Student: The target is a THAP4-like heme-binding beta-barrel domain, with this sequence: MNPICGDWRLQMKTPIGTIEADYHFEEHDGVVTGTANGAGEAVALTDLVTGDTPDGQHAAWRQQITRPLRLNLEYDVSITGDTLTGESRAGRLPRTRVTGRRITA

The starting minibinder is: DDDDEDERIERAYNAAIALYHRLKTRIERRARREGSEESERRAKELLNRIAYDLYSAVASAFEN

Computed backbone of the complex, before any changes:
């Protein structure tokens, strides 16, 4: 099972504020897919790629949100155990730091 | 031209940052005045939603 699979709570640390969203990843037939759930909208992730790293895994994906307007987001993250770190980019704004923790139930 | 658009993006981003922090100050003060863990939790949830909408609105206004 790909280490990214499961549920995660991500925080984007922007100067406008910290933005939280929940992510779910699954693997079926060797293919990882994901969804993002935040601000009352659930969206499928696109262009999701993963790769092994010495101490965990790297992942990158895109997503399009539609509220308040259509916007493309890009994510590039590293996963080690139950911790996720990386960056996100929204349009032409500066990249923002992303941190995340696995949600255990 | 390109320089003017970059300046417009920067001004919009900075204005959004300022607005968010003015709202944050007022919302947090109100939550503390009510003095319950519930009011503080609701204030955090509200600020998260505001940050999401404001950040995404600014980003989308200059995309495409």
């Amino acid at each position: 099972m790909n280490p990214i699979c499961g549920d995660w709570r991500l925080q984007m640390k922007t100067p406008i504020g910290t933005i939280e969203a929940d992510y779910h990843f699954e693997e079926h037939d060797g293919v990882v897919t994901g969804t993002a759930n935040g601000a009352g909208e659930a969206v499928a992730l696109t262009d999701l790629v993963t790769g092994d790293t010495p101490d965990g895994q790297h992942a990158a994906w895109r997503q399009q949100i539609t509220r308040p307007l259509r916007l493309n987001l890009e994510y590039d993250v590293s996963i080690t155990g139950d911790t996720l770190t990386g960056e996100s980019r929204a349009g032409r704004l500066p990249r923002t730091r992303v941190t995340g923790r696995r949600i255990t139930a | 031209d390109d320089d003017d658009e970059d300046e417009r993006i920067e001004r919009a981003y900075n204005a959004a940052i300022a607005l968010y922090h003015r709202l944050k100050t007022r919302i947090e003060r109100r939550a503390r005045r009510e003095g319950s863990e519930e009011s503080e939790r609701r204030a955090k949830e509200l600020l998260n939603r505001i940050a999401y909408d404001l950040y995404s609105a600014v980003a989308s206004a200059f995309e495409n």

Where do they meet?

Tutor: Binder helix 1 lies against target Pro15, Ile16 and Arg92. Helix 2 covers a largely nonpolar surface including target Ile19, Pro68, Leu69, Leu71, Ala90 and Leu93. All structures and binding changes here are computed, with no measurement to confirm them.

Student: Binder Tyr20 rests on target Ile16 and Gly17, while Asn48 grazes target Thr18. Before I order Tyr20Leu with Asn48Arg, does the pair hurt binding?

Tutor: Yes, predicted binding suffers greatly. No reliable bound arrangement emerges, so neither edit can be singled out.

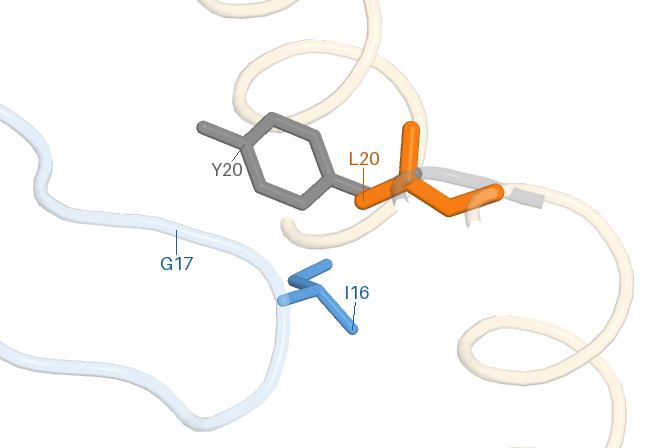
Tyr20Leu near target Ile16 and Gly17, with the old side chain gray, the new one orange and target residues blue. Each close-up shows one of several predicted models, with close polar atoms joined by dashes; only those that persist from model to model count as bonds in the text.

Student: Tyr55 lies against target Thr14, Ile16, Ile19, Ala90, Leu93 and Thr96. Can Tyr55Val out-bind the parent sequence?

Tutor: No, it is predicted to fall short. Valine keeps Thr14, Ile16 and Ile19 but loses the rest, probably because it is too short to span the patch.

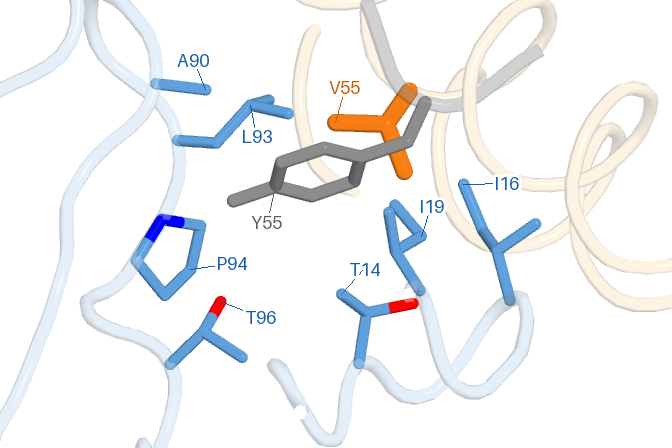
Tyr55Val with target Thr14, Ile16, Ile19, Ala90, Leu93 and Thr96.

Student: Asp6 forms a salt bridge with target Arg92. Is Asp6Trp worth pursuing?

Tutor: Not for binding, which is predicted to be unchanged. Tryptophan only brushes Arg92, suggesting the salt bridge contributes little.

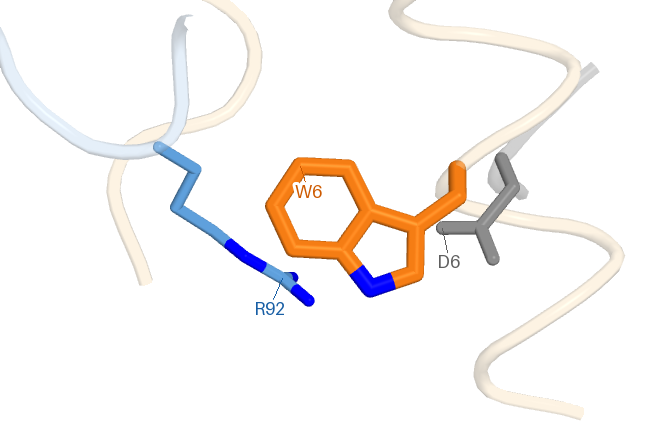
Asp6Trp beside target Arg92.

Student: Glu5 skims target Arg92, and Tyr20 sits on target Ile16 and Gly17. Does Glu5Phe with Tyr20Met do anything?

Tutor: Not really, the prediction is neutral. Phe5 leans on Arg92, while Met20 keeps Ile16 but loses Gly17. Gain and loss may cancel, or both may be minor.

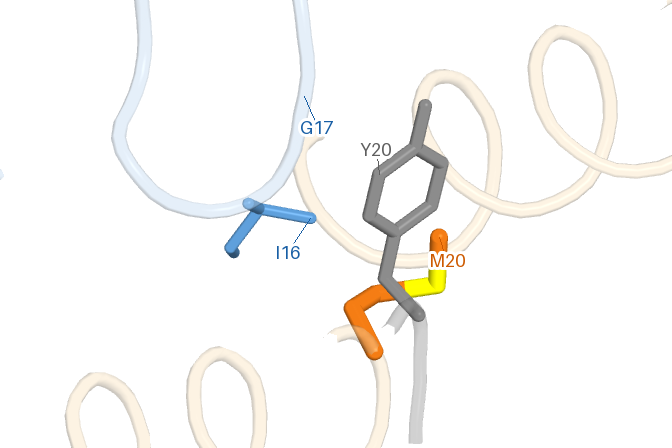
Tyr20Met with target Ile16 and Gly17.

Student: Asn48 grazes target Thr18, and Ser60 touches target Leu69 and Leu71. Is Asn48Gln with Ser60Trp an improvement?

Tutor: No, it is modelled as on par. Gln48 finds no stable partner. Trp60 keeps Leu69 and trades Leu71 for a hydrogen bond to the target's Arg70 backbone, so there seems to be room for bulk.

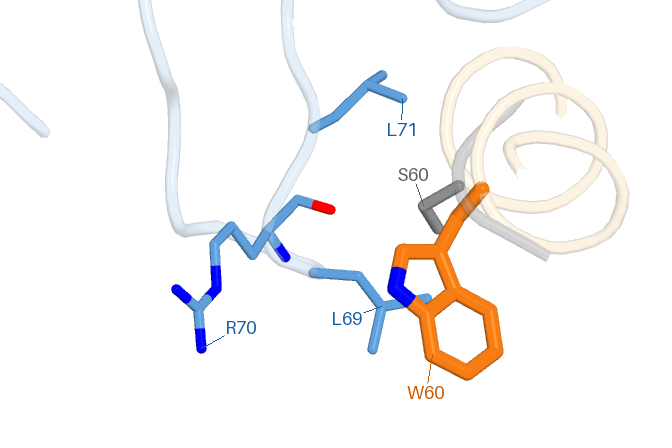
Ser60Trp with target Leu69, Arg70 and Leu71.

Student: Before I order Asn48His, does replacing that light touch on target Thr18 hurt?

Tutor: No, it is predicted to help, and this mutant becomes the parent sequence. His48 contacts target Ile19 and Glu20 and hydrogen-bonds to the Glu20 backbone. That probably anchors helix 2 to the strand, which neither asparagine nor glutamine does.

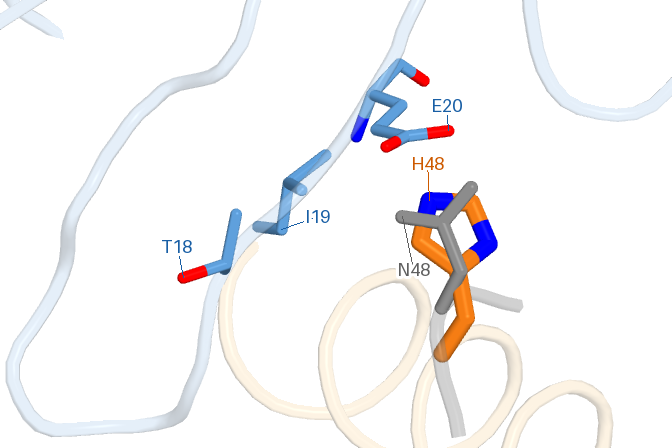
Asn48His with target Thr18, Ile19 and Glu20.

Student: The last residue, Asn64, hardly reaches target Arg92. Can Asn64Asp beat the parent sequence?

Tutor: No, they tie in the prediction. Asp64 makes no lasting contact, so its charge apparently has little to act on.

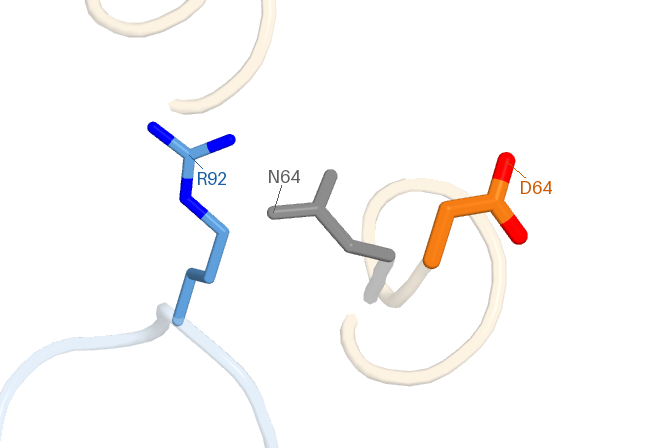
Asn64Asp near target Arg92.

Student: Asp53 rests on target Pro68. Is Asp53Ile worth pursuing alongside Asn64Asp, at the position that skims target Arg92?

Tutor: No, it is expected to bind worse. Neither new residue holds onto the target, and binder Ser60 loses a hydrogen bond to the target's Arg70 backbone. Since Asn64Asp alone is neutral, Asp53Ile is the likely cause.

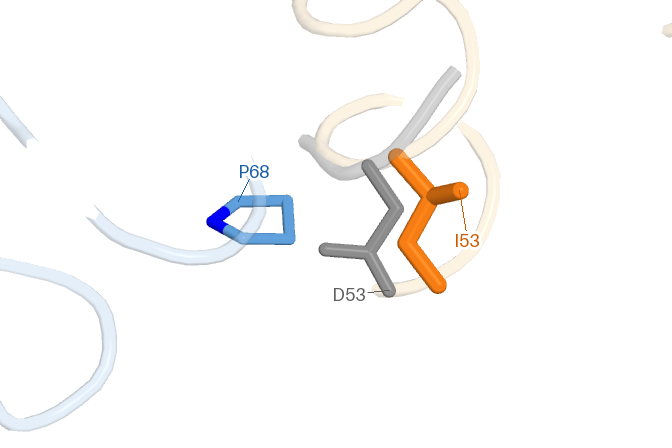
Asp53Ile near target Pro68.

Student: Lys44 has no steady partner, while Glu63 touches target Leu71, Asn72 and Gly91 and hydrogen-bonds to Asn72. Does Lys44Arg with Glu63Pro change anything?

Tutor: Yes, it strengthens predicted binding, and both edits carry forward. Arg44 remains unengaged and Pro63 only brushes target Gly91 and Arg92. However, binder Phe62 gains a backbone-to-backbone hydrogen bond with Arg92, and Tyr55 reaches target Met12. Proline may stiffen the tail in a useful shape, though neither edit is tested alone.

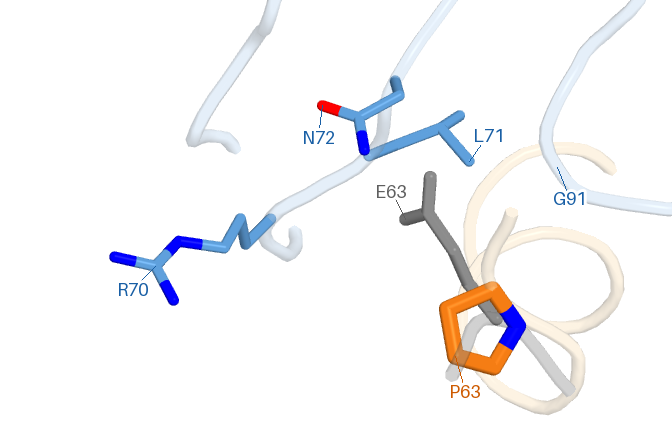
Glu63Pro with target Arg70, Leu71, Asn72 and Gly91.

Student: Ala57 grazes target Leu69. Asn64 now hydrogen-bonds to target Glu74 and touches Gly91. Is Ala57Arg with Asn64Asp an improvement?

Tutor: No, it is a predicted step backward. Arg57 finds no stable contact. Asp64 gains a salt bridge with target Arg89 but sits near the negative Glu74. That repulsion could explain why an edit tolerated earlier might now be costly.

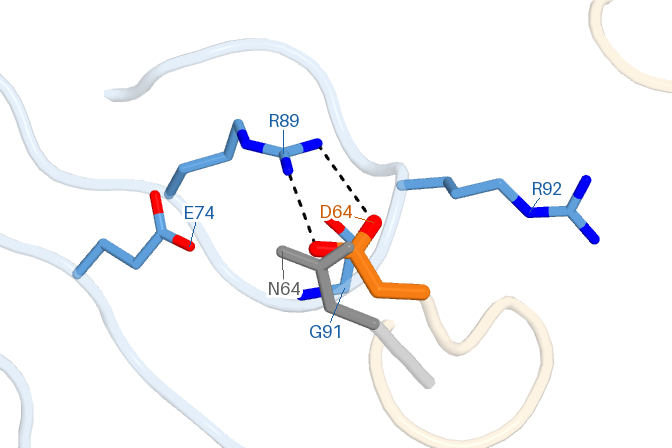
Asn64Asp with target Glu74, Arg89, Gly91 and Arg92.

Student: Ala57 skims target Leu69, and Phe62 has that backbone bond to target Arg92. Before I order Ala57His with Phe62His, do they hurt?

Tutor: Yes, modelled binding suffers. His57 settles on target Pro68 and Leu69, but His62 loses the backbone bond and Asn64 leaves target Gly91. A loosened tail is plausible, though the edits aren't separated.

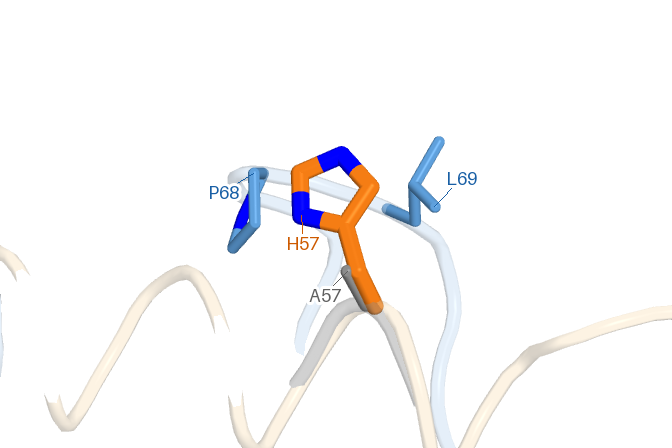
Ala57His with target Pro68 and Leu69.

Student: Asp2 makes no regular target contact. Can Asp2Glu outdo the parent sequence?

Tutor: No, it is a computed tie. Glu2 keeps the same charge and also stays clear of the target.

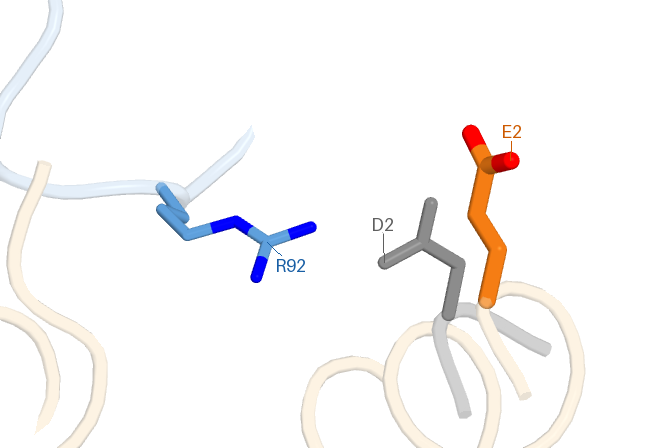
Asp2Glu with target Arg92.

Student: Is Ala57Arg worth pursuing alone, at that glancing contact with target Leu69?

Tutor: Not for binding, which is predicted to stay level. Arg57 lies against target Pro68 without evident benefit. This points to Asn64Asp as the likelier liability in their earlier pairing.

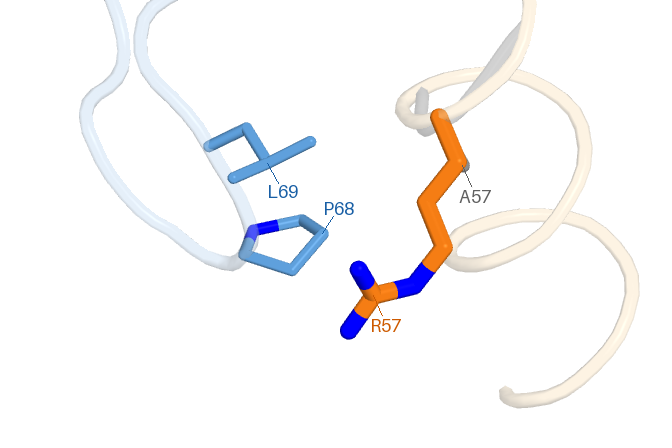
Ala57Arg with target Pro68 and Leu69.

Student: Leu54 sits against target Ile16. Does Leu54Lys affect binding at all?

Tutor: Not really, it is predicted to be neutral. Lysine only grazes Ile16, but several helix 1 residues also cover it, which may cushion the loss.

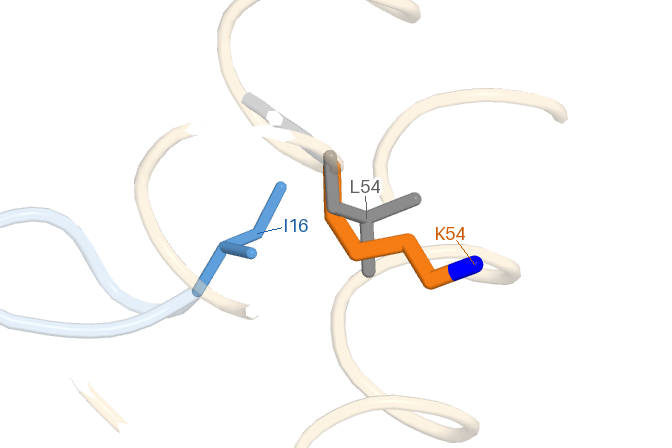
Leu54Lys beside target Ile16.

Student: Ser56 is tucked against target Pro68. Is Ser56Asp an improvement?

Tutor: No, it is a large predicted step backward, and the complex cannot be modelled with confidence. A carboxylate pressed against this mostly nonpolar loop would probably shed water without finding a compensating partner.

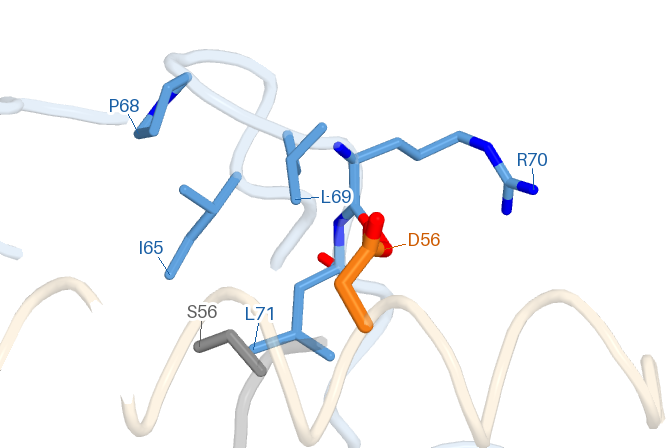
Ser56Asp with target Ile65, Pro68, Leu69, Arg70 and Leu71.

Student: His48 touches target Ile19 and Glu20 and bonds to the Glu20 backbone, while Ala57 grazes target Leu69. Before I order His48Ser with Ala57Arg, does the pair hurt?

Tutor: No, it is predicted to help, and both edits stay. Ser48 keeps the hydrogen bond without the ring's packing, and Arg57 rests on target Pro68. Binder Ile9 and Phe62 gain target Leu93, and Pro63's backbone bonds to target Arg92. Since Ala57Arg alone is neutral, serine probably drives the gain, perhaps by letting the binder reseat, though the two could cooperate.

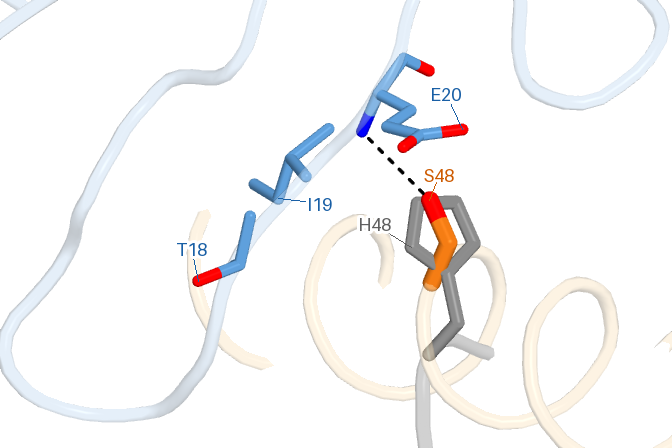
His48Ser with target Thr18, Ile19 and Glu20.

Student: Which design is best overall?

Tutor: That last mutant, carrying Lys44Arg, Asn48Ser, Ala57Arg and Glu63Pro relative to the start. It is predicted to bind far better than the starting design, with a confidently modelled interface.

Its sequence is: DDDDEDERIERAYNAAIALYHRLKTRIERRARREGSEESERRARELLSRIAYDLYSRVASAFPN

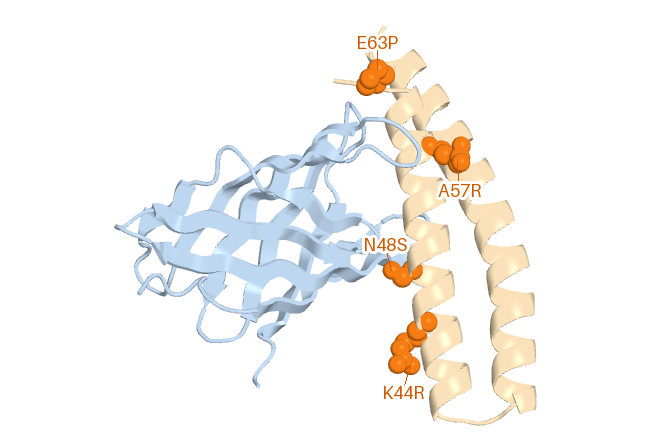
The final complex, with the target pale blue, the binder pale orange and side chains that differ from the start as orange spheres.

Student: So what does this target want from a binder?

Tutor: The predictions favor a large side chain like Tyr55 spanning target Ile19, Ala90 and Leu93, flanked by Tyr52 and the nonpolar Val58 and Ala59. Binder Tyr13, Ala16, Ile17 and Tyr20 together cover target Pro15 and Ile16, although those contacts are mostly untested.

They also favor serine or histidine at binder position 48, bonding to the target's Glu20 backbone, and a Phe62–Pro63 tail that hydrogen-bonds to target Arg92. Binder position 56 appears to suit a small, uncharged residue, while positions 2, 6 and 54 tolerate the edits tried.

They argue against shrinking Tyr55 to valine, putting aspartate at 56 or isoleucine at 53, and combining Leu20 with Arg48 or His57 with His62. A negative charge at 64 also looks unfavorable once the tail lies beside target Glu74.